# A nanobody against a DUF1819 family protein

A tryptophan near the end of the target chain, with a nanobody phenylalanine resting against it, is the landmark of this site. The target is a DUF1819 family protein from Bacteroidota. All structures and outcomes here are computed predictions, not laboratory measurements.

Target: MVIESIYDFSFTGFSLRLKEMVKVATAKSQNIEFNAVQEIGNGNTKTTKNFLNDINKRLNSLTEEELTLFVEGDLHTQRQIAFLSVCKVHGYIRDFVVEVLREKVLVYDYQISEGEYLSFHRRKLDERSKMNDFSELTHKKIRQVLFKILEQAGIIDNTKNKEIQPQLVDSKLMRIIANDDKEWLKLFFVSDTDIENFN

Starting nanobody: QVQLQESGGGLVQPGGSLRLSCAASGRIKSIHAMSWFRQAPGKEREFVAVAGVFVPLGFYADSVQGRFTVSRDDAKNTVYLQMNSLKPEDTAVYYCAIDAPGSFGGPLRYWGQGTQVTVSS

Folding the sequences together gives this model.
């Protein structure tokens, strides 16, 4: 059996889409059908299929506890769980948050520079030769939607200023994520020491 | 470890039908998706279909839309691919795949060994 690591860039066509994710998750939890073409795809059948495929990947990455809290939680909690699911599916986004943003936050540095982004992107190109096949437009879209997702998830203030925002994760969500894998707490800038000491 | 067992491949005439099965077993922490890919001689492996979890519909490559139907039996951790109106260009090795985020380093894709489908007059 062959095992392969996936670096999926389908987020460039979708963004965070919190409201759409909540609609699908809630409908499934209640065993209710809804008009996905109208509510998810704005009347476009092909768009609906693409969006549902991405939503399915994200929601399917969550544990039962995470999914339950995603459906039942408040908006702040929903945003954090949606972001968790995005990082579970899209390693590029996870890696930027952990390798760049978290390292900066841990030394009290909150401003993201263009150079820091470009250095990260160049590093990933060197590590993953298939990314060198992307068009210039695709590279620009990757950057654009990455920061859009970070803004929508509340990780940065906005796509212009790009200041990293403190993350407040309540104890219930912290425990649920830790039951899954404590390493995911890194997405919310939790230090290695605090992850290690979490009980 | 995860094990994938594919079955149902074979030789069929154009216009015919085949049903592929893929059963997953072993220590499965979290399954992201169960899907089908195919690889024709001299070509790159291409996506065919994925079984939806939160929407009870399959998602298909344009080339097979309307002819192939994917379904999933969660109790058996099995995905099926019903292939109708088969054409010579559907000739390929068909692979089952499971996407699992795993722990922090994912997502990982696990591949089956493949099953040959040949559409020939």
């Amino acid at each position: 059996m062959v095992i392969e690591s996936i670096y999926d860039f389908s987020f460039t066509g979708f963004s965070l889409r919190l409201k759409e994710m909540v609609k699908v998750a809630t409908a499934k939890s209640q065993n209710i059908e809804f008009n996905a073409v109208q509510e998810i795809g704005n009347g476009n059948t092909k768009t609906t299929k693409n969006f549902l495929n991405d939503i399915n990947k994200r929601l399917n990455s969550l544990t039962e506890e995470e999914l339950t809290l995603f459906v039942e939680g408040d908006l702040h909690t929903q945003r954090q769980i949606a972001f968790l699911s995005v990082c579970k599916v899209h390693g590029y986004i996870r890696d930027f948050v952990v390798e760049v943003l978290r390292e900066k936050v841990l030394v009290y540095d909150y401003q993201i520079s263009e150079g820091e982004y470009l250095s990260f992107h160049r590093r990933k190109l060197d590590e993953r030769s298939k990314m060198n096949d992307f068009s210039e437009l695709t590279h620009k879209k990757i950057r654009q939607v990455l920061f859009k997702i970070l803004e929508q998830a509340g990780i940065i203030d906005n796509t212009k200023n790009k200041e990293i925002q403190p993350q407040l994760v309540d104890s219930k969500l912290m425990r649920i994520i830790a039951n899954d894998d404590k390493e995911w707490l890194k997405l919310f800038f939790v230090s290695d020491t605090d992850i290690e000491n979490f009980n | 470890q995860v094990q994938l067992q594919e079955s149902g491949g074979g030789l069929v005439q154009p216009g015919g039908s085949l049903r592929l099965s893929c059963a997953a077993s072993g220590r499965i922490k979290s399954i992201h998706a169960m899907s089908w890919f195919r690889q024709a001689p001299g070509k790159e492996r291409e996506f065919v279909a994925v079984a939806g979890v939160f929407v009870p519909l399959g998602f298909y490559a344009d080339s097979v839309q309307g002819r192939f139907t994917v379904s999933r039996d969660d109790a058996k951790n099995t995905v099926y691919l019903q292939m109708n109106s088969l054409k010579p260009e559907d000739t390929a090795v068909y692979y089952c795949a499971i996407d699992a985020p795993g722990s922090f380093g994912g997502p990982l894709r696990y591949w089956g060994q493949g099953t040959q489908v040949t559409v020939s007059s």

Numbering runs sequentially along each chain, not by an antibody scheme. The binder's CDR1 and CDR2 loops face the target helix bearing Asn56 and Asn60. CDR3 pairs with the target's N-terminal strand and sets Phe104 against that tryptophan, Trp184. Each variant makes one substitution in the running best and is compared with it.

## The helix face

Problem: What happens with Gly52→Thr in CDR2?

Solution: It is computed to be strongly unfavorable, and the starting design stays. Glycine only grazes target Asn56, and with threonine no reliable pose emerges. A branched side chain may crowd the loop, but there are no dependable contacts to confirm this.

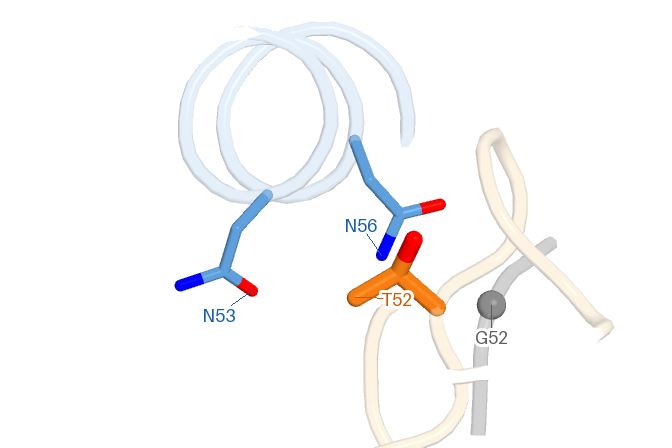
Gly52→Thr, overlaid on the earlier pose near target Asn53 and Asn56, with the old side chain gray, the new one orange and target residues blue. In every panel, a dashed line is a polar contact in that particular model; some don't hold up in repeat predictions, and the text doesn't count them.

Problem: How does Ile31→Arg in CDR1 fare?

Solution: The variant is superior by the score and becomes the running best. Isoleucine merely brushes target Asn60. Arginine lies against it, hydrogen-bonds to the target backbone at Asn60 and Leu62, and forms a salt bridge with Glu64. Its length and positive charge seem to suit these oxygen atoms.

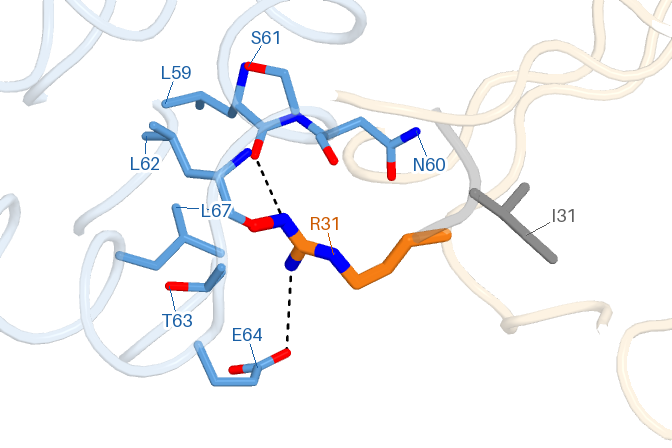
Ile31→Arg beside target Asn60, Leu62 and Glu64.

## CDR3 and its neighbors

Problem: What does Arg109→Lys do in CDR3?

Solution: It is predicted to be very harmful and is dropped. Lysine retains the backbone pairing with target Glu4 but loses arginine's contact with Ile6, while binder Pro107 leaves target Val89. Charge is unchanged, so arginine's broad, flat tip may be what seats the loop.

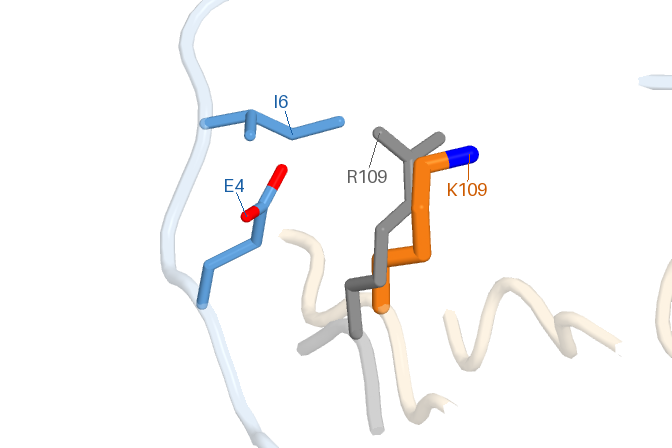
Arg109→Lys with target Glu4 and Ile6.

Problem: What follows from Gly106→Asp in CDR3?

Solution: This substitution is computed to be favorable and is kept. Glycine offers a backbone hydrogen bond to target Arg94. Aspartate makes salt bridges with Arg94 and Arg128 and a hydrogen bond to Ser5, while binder Gly105 picks up the backbone bond. A short polar group appears to fit this basic patch.

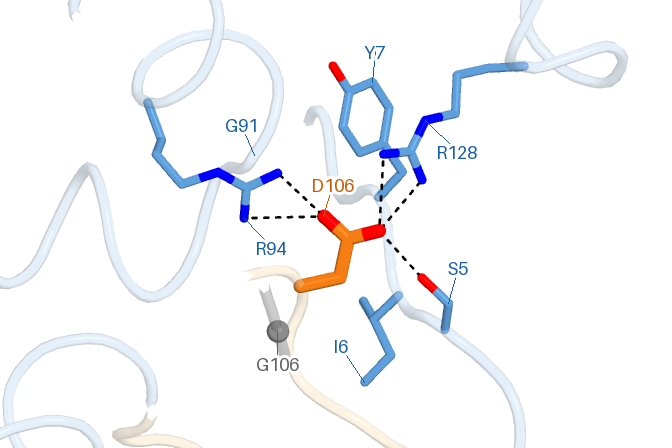
Gly106→Asp among target Ser5, Arg94 and Arg128.

Problem: How does Gly102→Phe in CDR3 compare?

Solution: The score is about level, so glycine stays. Its backbone hydrogen bond to target Trp184 gives way to ring contacts with Ser61, Lys88 and Val89, while binder Pro101 loses Ser61. Gains and losses may cancel.

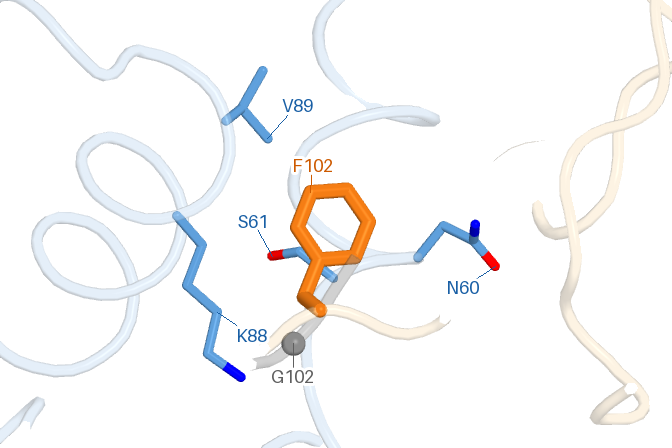
Gly102→Phe near target Ser61, Lys88 and Val89.

## The asparagines and the strand edge

Problem: What is the effect of Ala33→Asp in CDR1?

Solution: The variant is far superior by the score and takes over as the running best. Alanine hardly reaches target Asn60, whereas aspartate hydrogen-bonds to both Asn56 and Asn60. A carboxylate accepts bonds well from asparagine amides, which probably anchors the loop. Binder Phe54 also gains contact with target Val24 and Ala25.

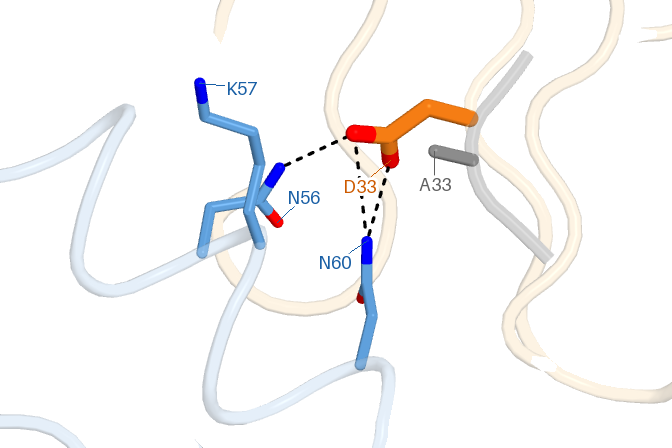
Ala33→Asp facing target Asn56 and Asn60.

Problem: What comes of Leu108→Trp in CDR3?

Solution: It is predicted to be harmless but no help, and leucine remains. Both residues lie over target Ile3 and Ser5. Tryptophan adds Glu4, but binder Pro107 loses target Val89, so the extra bulk seems to bring no net benefit.

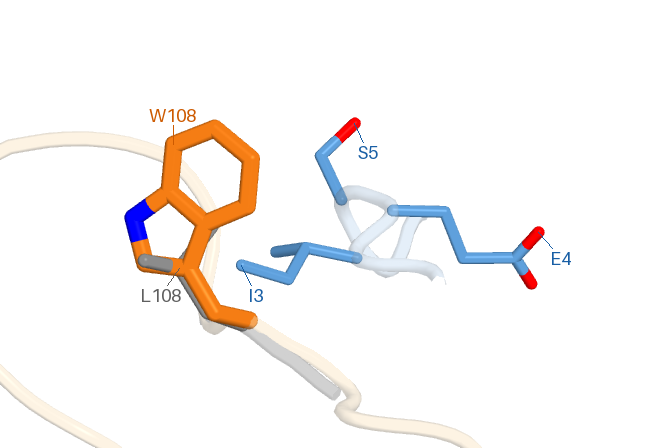
Leu108→Trp along target Ile3, Glu4 and Ser5.

Problem: Where does Asp33→Ser in CDR1 lead?

Solution: The change is computed to be unfavorable, and aspartate is retained. The hydrogen bonds to target Asn56 and Asn60 vanish, leaving only a faint touch on Asn60. Serine, like alanine, is probably too short to span the two amides.

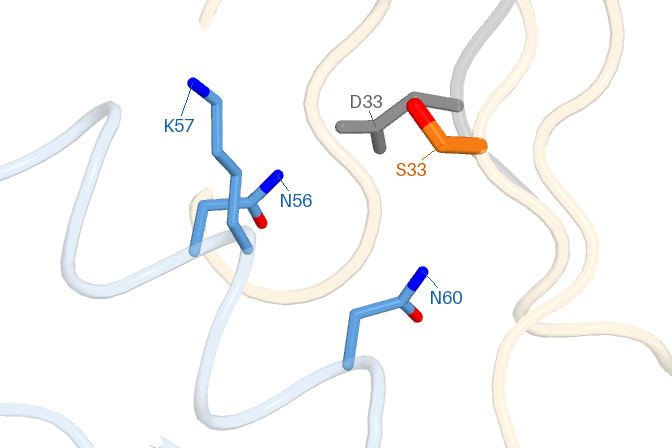
Asp33→Ser next to target Asn56 and Asn60.

## The hydrophobic and basic patches

Problem: What does Phe54→Met do in CDR2?

Solution: The predicted effect is neutral, so phenylalanine stays. Methionine gives up target Val24, Ala25 and a backbone bond to Lys28, but still nestles against Lys28, Leu59 and Leu67. This patch apparently accepts a large nonpolar side chain with or without a ring.

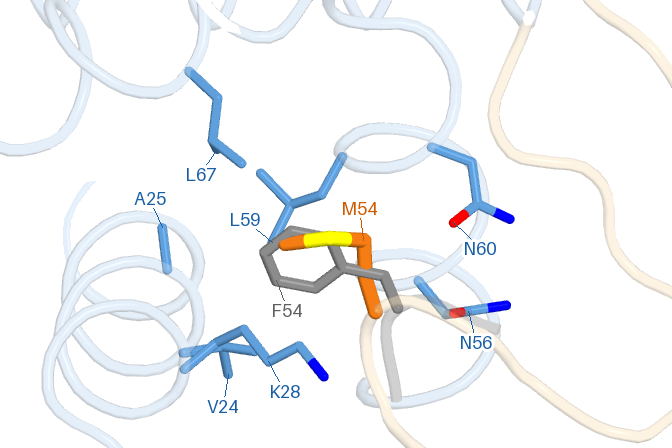
Phe54→Met with target Val24, Ala25, Lys28, Leu59 and Leu67.

Problem: How does Asp106→Asn in CDR3 turn out?

Solution: It is roughly equal by the score, and aspartate stays. Asparagine loses the salt bridges but hydrogen-bonds to target Ser5 and Arg94 and touches Tyr7. The earlier gain over glycine may therefore owe more to polar bonding than to charge itself.

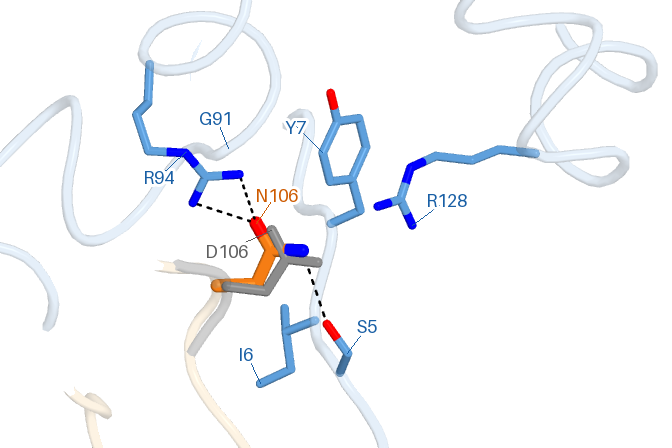
Asp106→Asn among target Ser5, Tyr7, Arg94 and Arg128.

Problem: What results from Pro107→Trp in CDR3?

Solution: The variant is far inferior by the score and is discarded. Tryptophan preserves proline's contacts with target Ile6 and Val89 and adds Lys57, so local contacts do not explain the drop. Proline's rigidity may matter, or the bulk may disturb CDR2, where binder Phe54 loses backbone bonds to target Lys28 and Asn60.

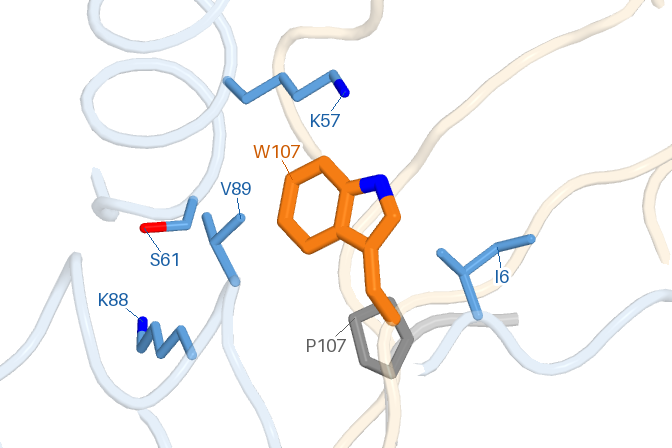
Pro107→Trp near target Ile6, Lys57 and Val89.

## The helix end and the CDR3 loop

Problem: What happens with Arg31→Asn in CDR1?

Solution: This is predicted to be harmful, so arginine remains. Asparagine still meets target Asn60 but loses the Glu64 salt bridge and the bonds to the backbone of Leu59 and Leu62. It likely lacks the reach and the charge.

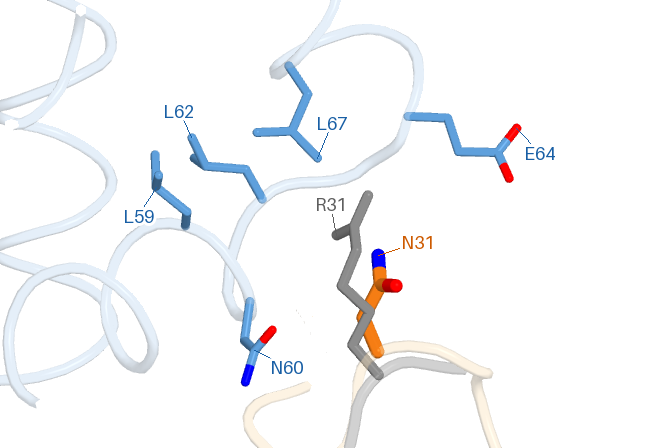
Arg31→Asn with target Leu59, Asn60, Leu62 and Glu64.

Problem: How does Arg109→Trp in CDR3 fare?

Solution: It is computed to be unfavorable and is set aside. Tryptophan only skims the target's N-terminus, losing the Glu4 backbone pairing and the Ile6 contact, and binder Pro107 also parts from Ile6. As with lysine, the loop seems less well seated without arginine.

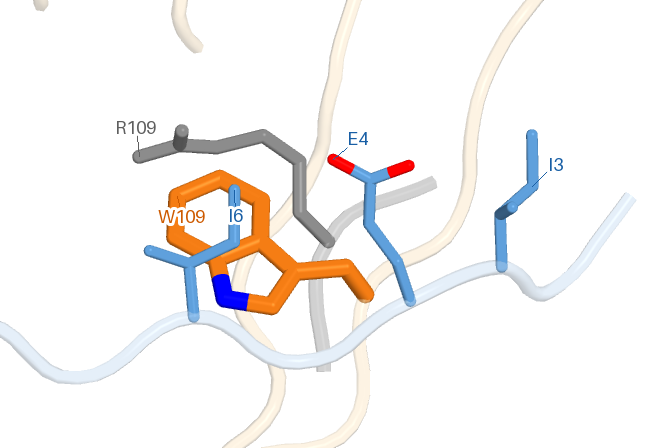
Arg109→Trp beside target Ile3, Glu4 and Ile6.

Problem: What does Gly105→Asp do in CDR3?

Solution: The score hardly moves, and glycine is kept. Either residue bonds to target Arg94 through its backbone, and the carboxylate finds no partner. Nearness to an arginine does not guarantee a salt bridge.

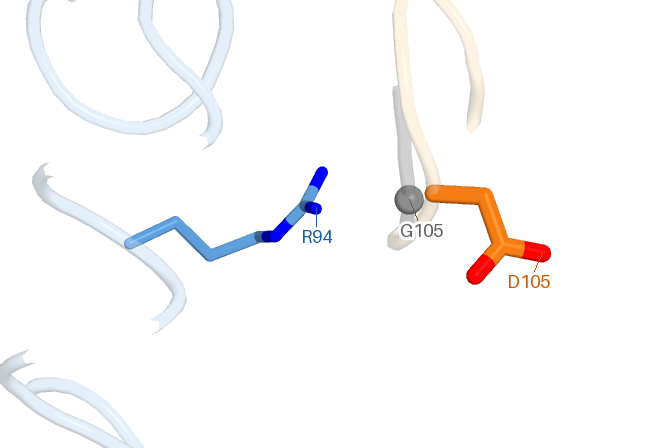
Gly105→Asp near target Arg94.

Problem: What follows from Tyr110→Ser in CDR3?

Solution: The substitution is predicted to be harmless, though it is not adopted. Tyrosine rests on target Ile3, while serine just grazes Val2 and Ile3. The ring's contact probably contributes little.

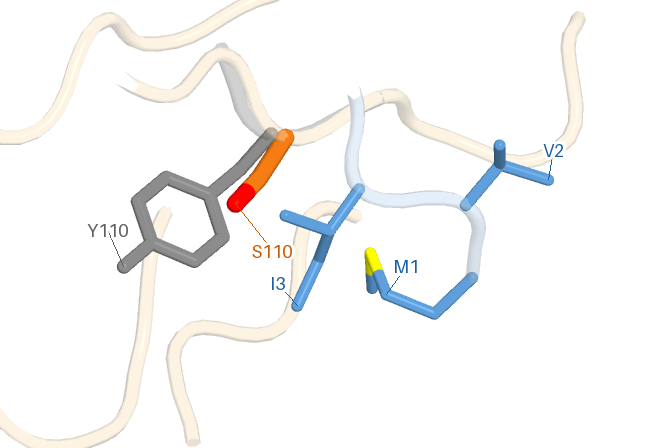
Tyr110→Ser by target Met1, Val2 and Ile3.

Problem: How does Arg31→Trp in CDR1 compare?

Solution: The variant is inferior by the score, and arginine stays. Tryptophan makes a backbone hydrogen bond to target Asn60, but the links to Leu59, Leu62 and Glu64 disappear. Size alone apparently cannot replace a charged, hydrogen-bonding tip.

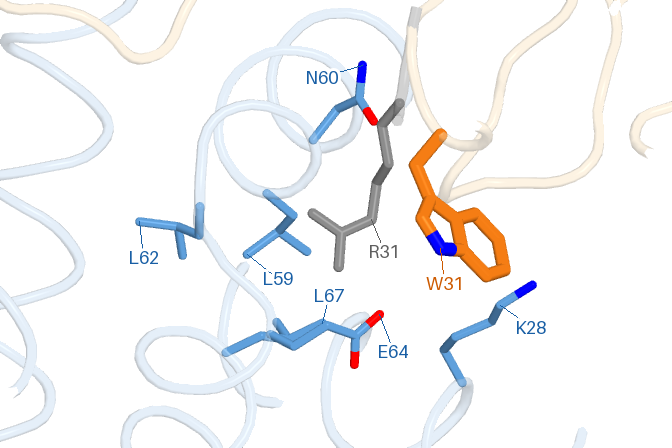
Arg31→Trp near target Leu59, Asn60, Leu62 and Glu64.

## The whole interface

The best design combines Ile31→Arg, Gly106→Asp and Ala33→Asp. It is far superior to the start by the score, and its interface is predicted with confidence.

Final nanobody: QVQLQESGGGLVQPGGSLRLSCAASGRIKSRHDMSWFRQAPGKEREFVAVAGVFVPLGFYADSVQGRFTVSRDDAKNTVYLQMNSLKPEDTAVYYCAIDAPGSFGDPLRYWGQGTQVTVSS

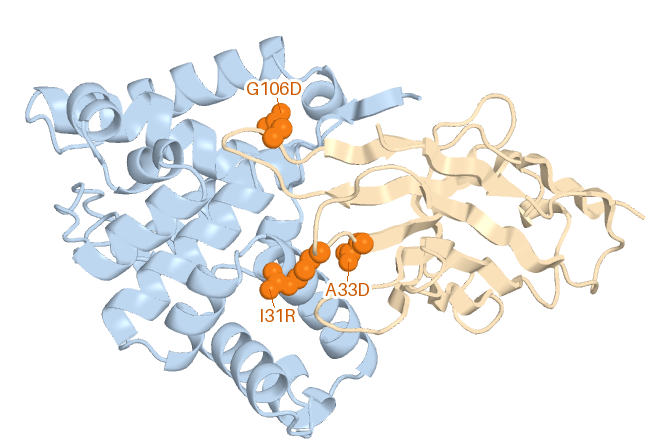
The final complex, with the target pale blue, the binder pale orange and the substituted side chains as orange spheres.

Along the target helix, the predictions favor aspartate at binder position 33, spanning Asn56 and Asn60, and arginine at 31, reaching Glu64 and the nearby backbone. Position 54 takes a large nonpolar residue, phenylalanine or methionine, against target Leu59 and Leu67.

In CDR3 they favor aspartate or asparagine at 106, facing target Ser5 and Arg94, with Pro107 and Arg109 holding the loop to the N-terminal strand. Binder Phe59, Phe104 and Trp111 also make contacts, but their importance is untested. Positions 102, 105, 108 and 110 tolerate the substitutions tried without gain.

The predictions argue against threonine at 52, tryptophan at 107, lysine or tryptophan at 109, alanine or serine at 33, and isoleucine, asparagine or tryptophan at 31.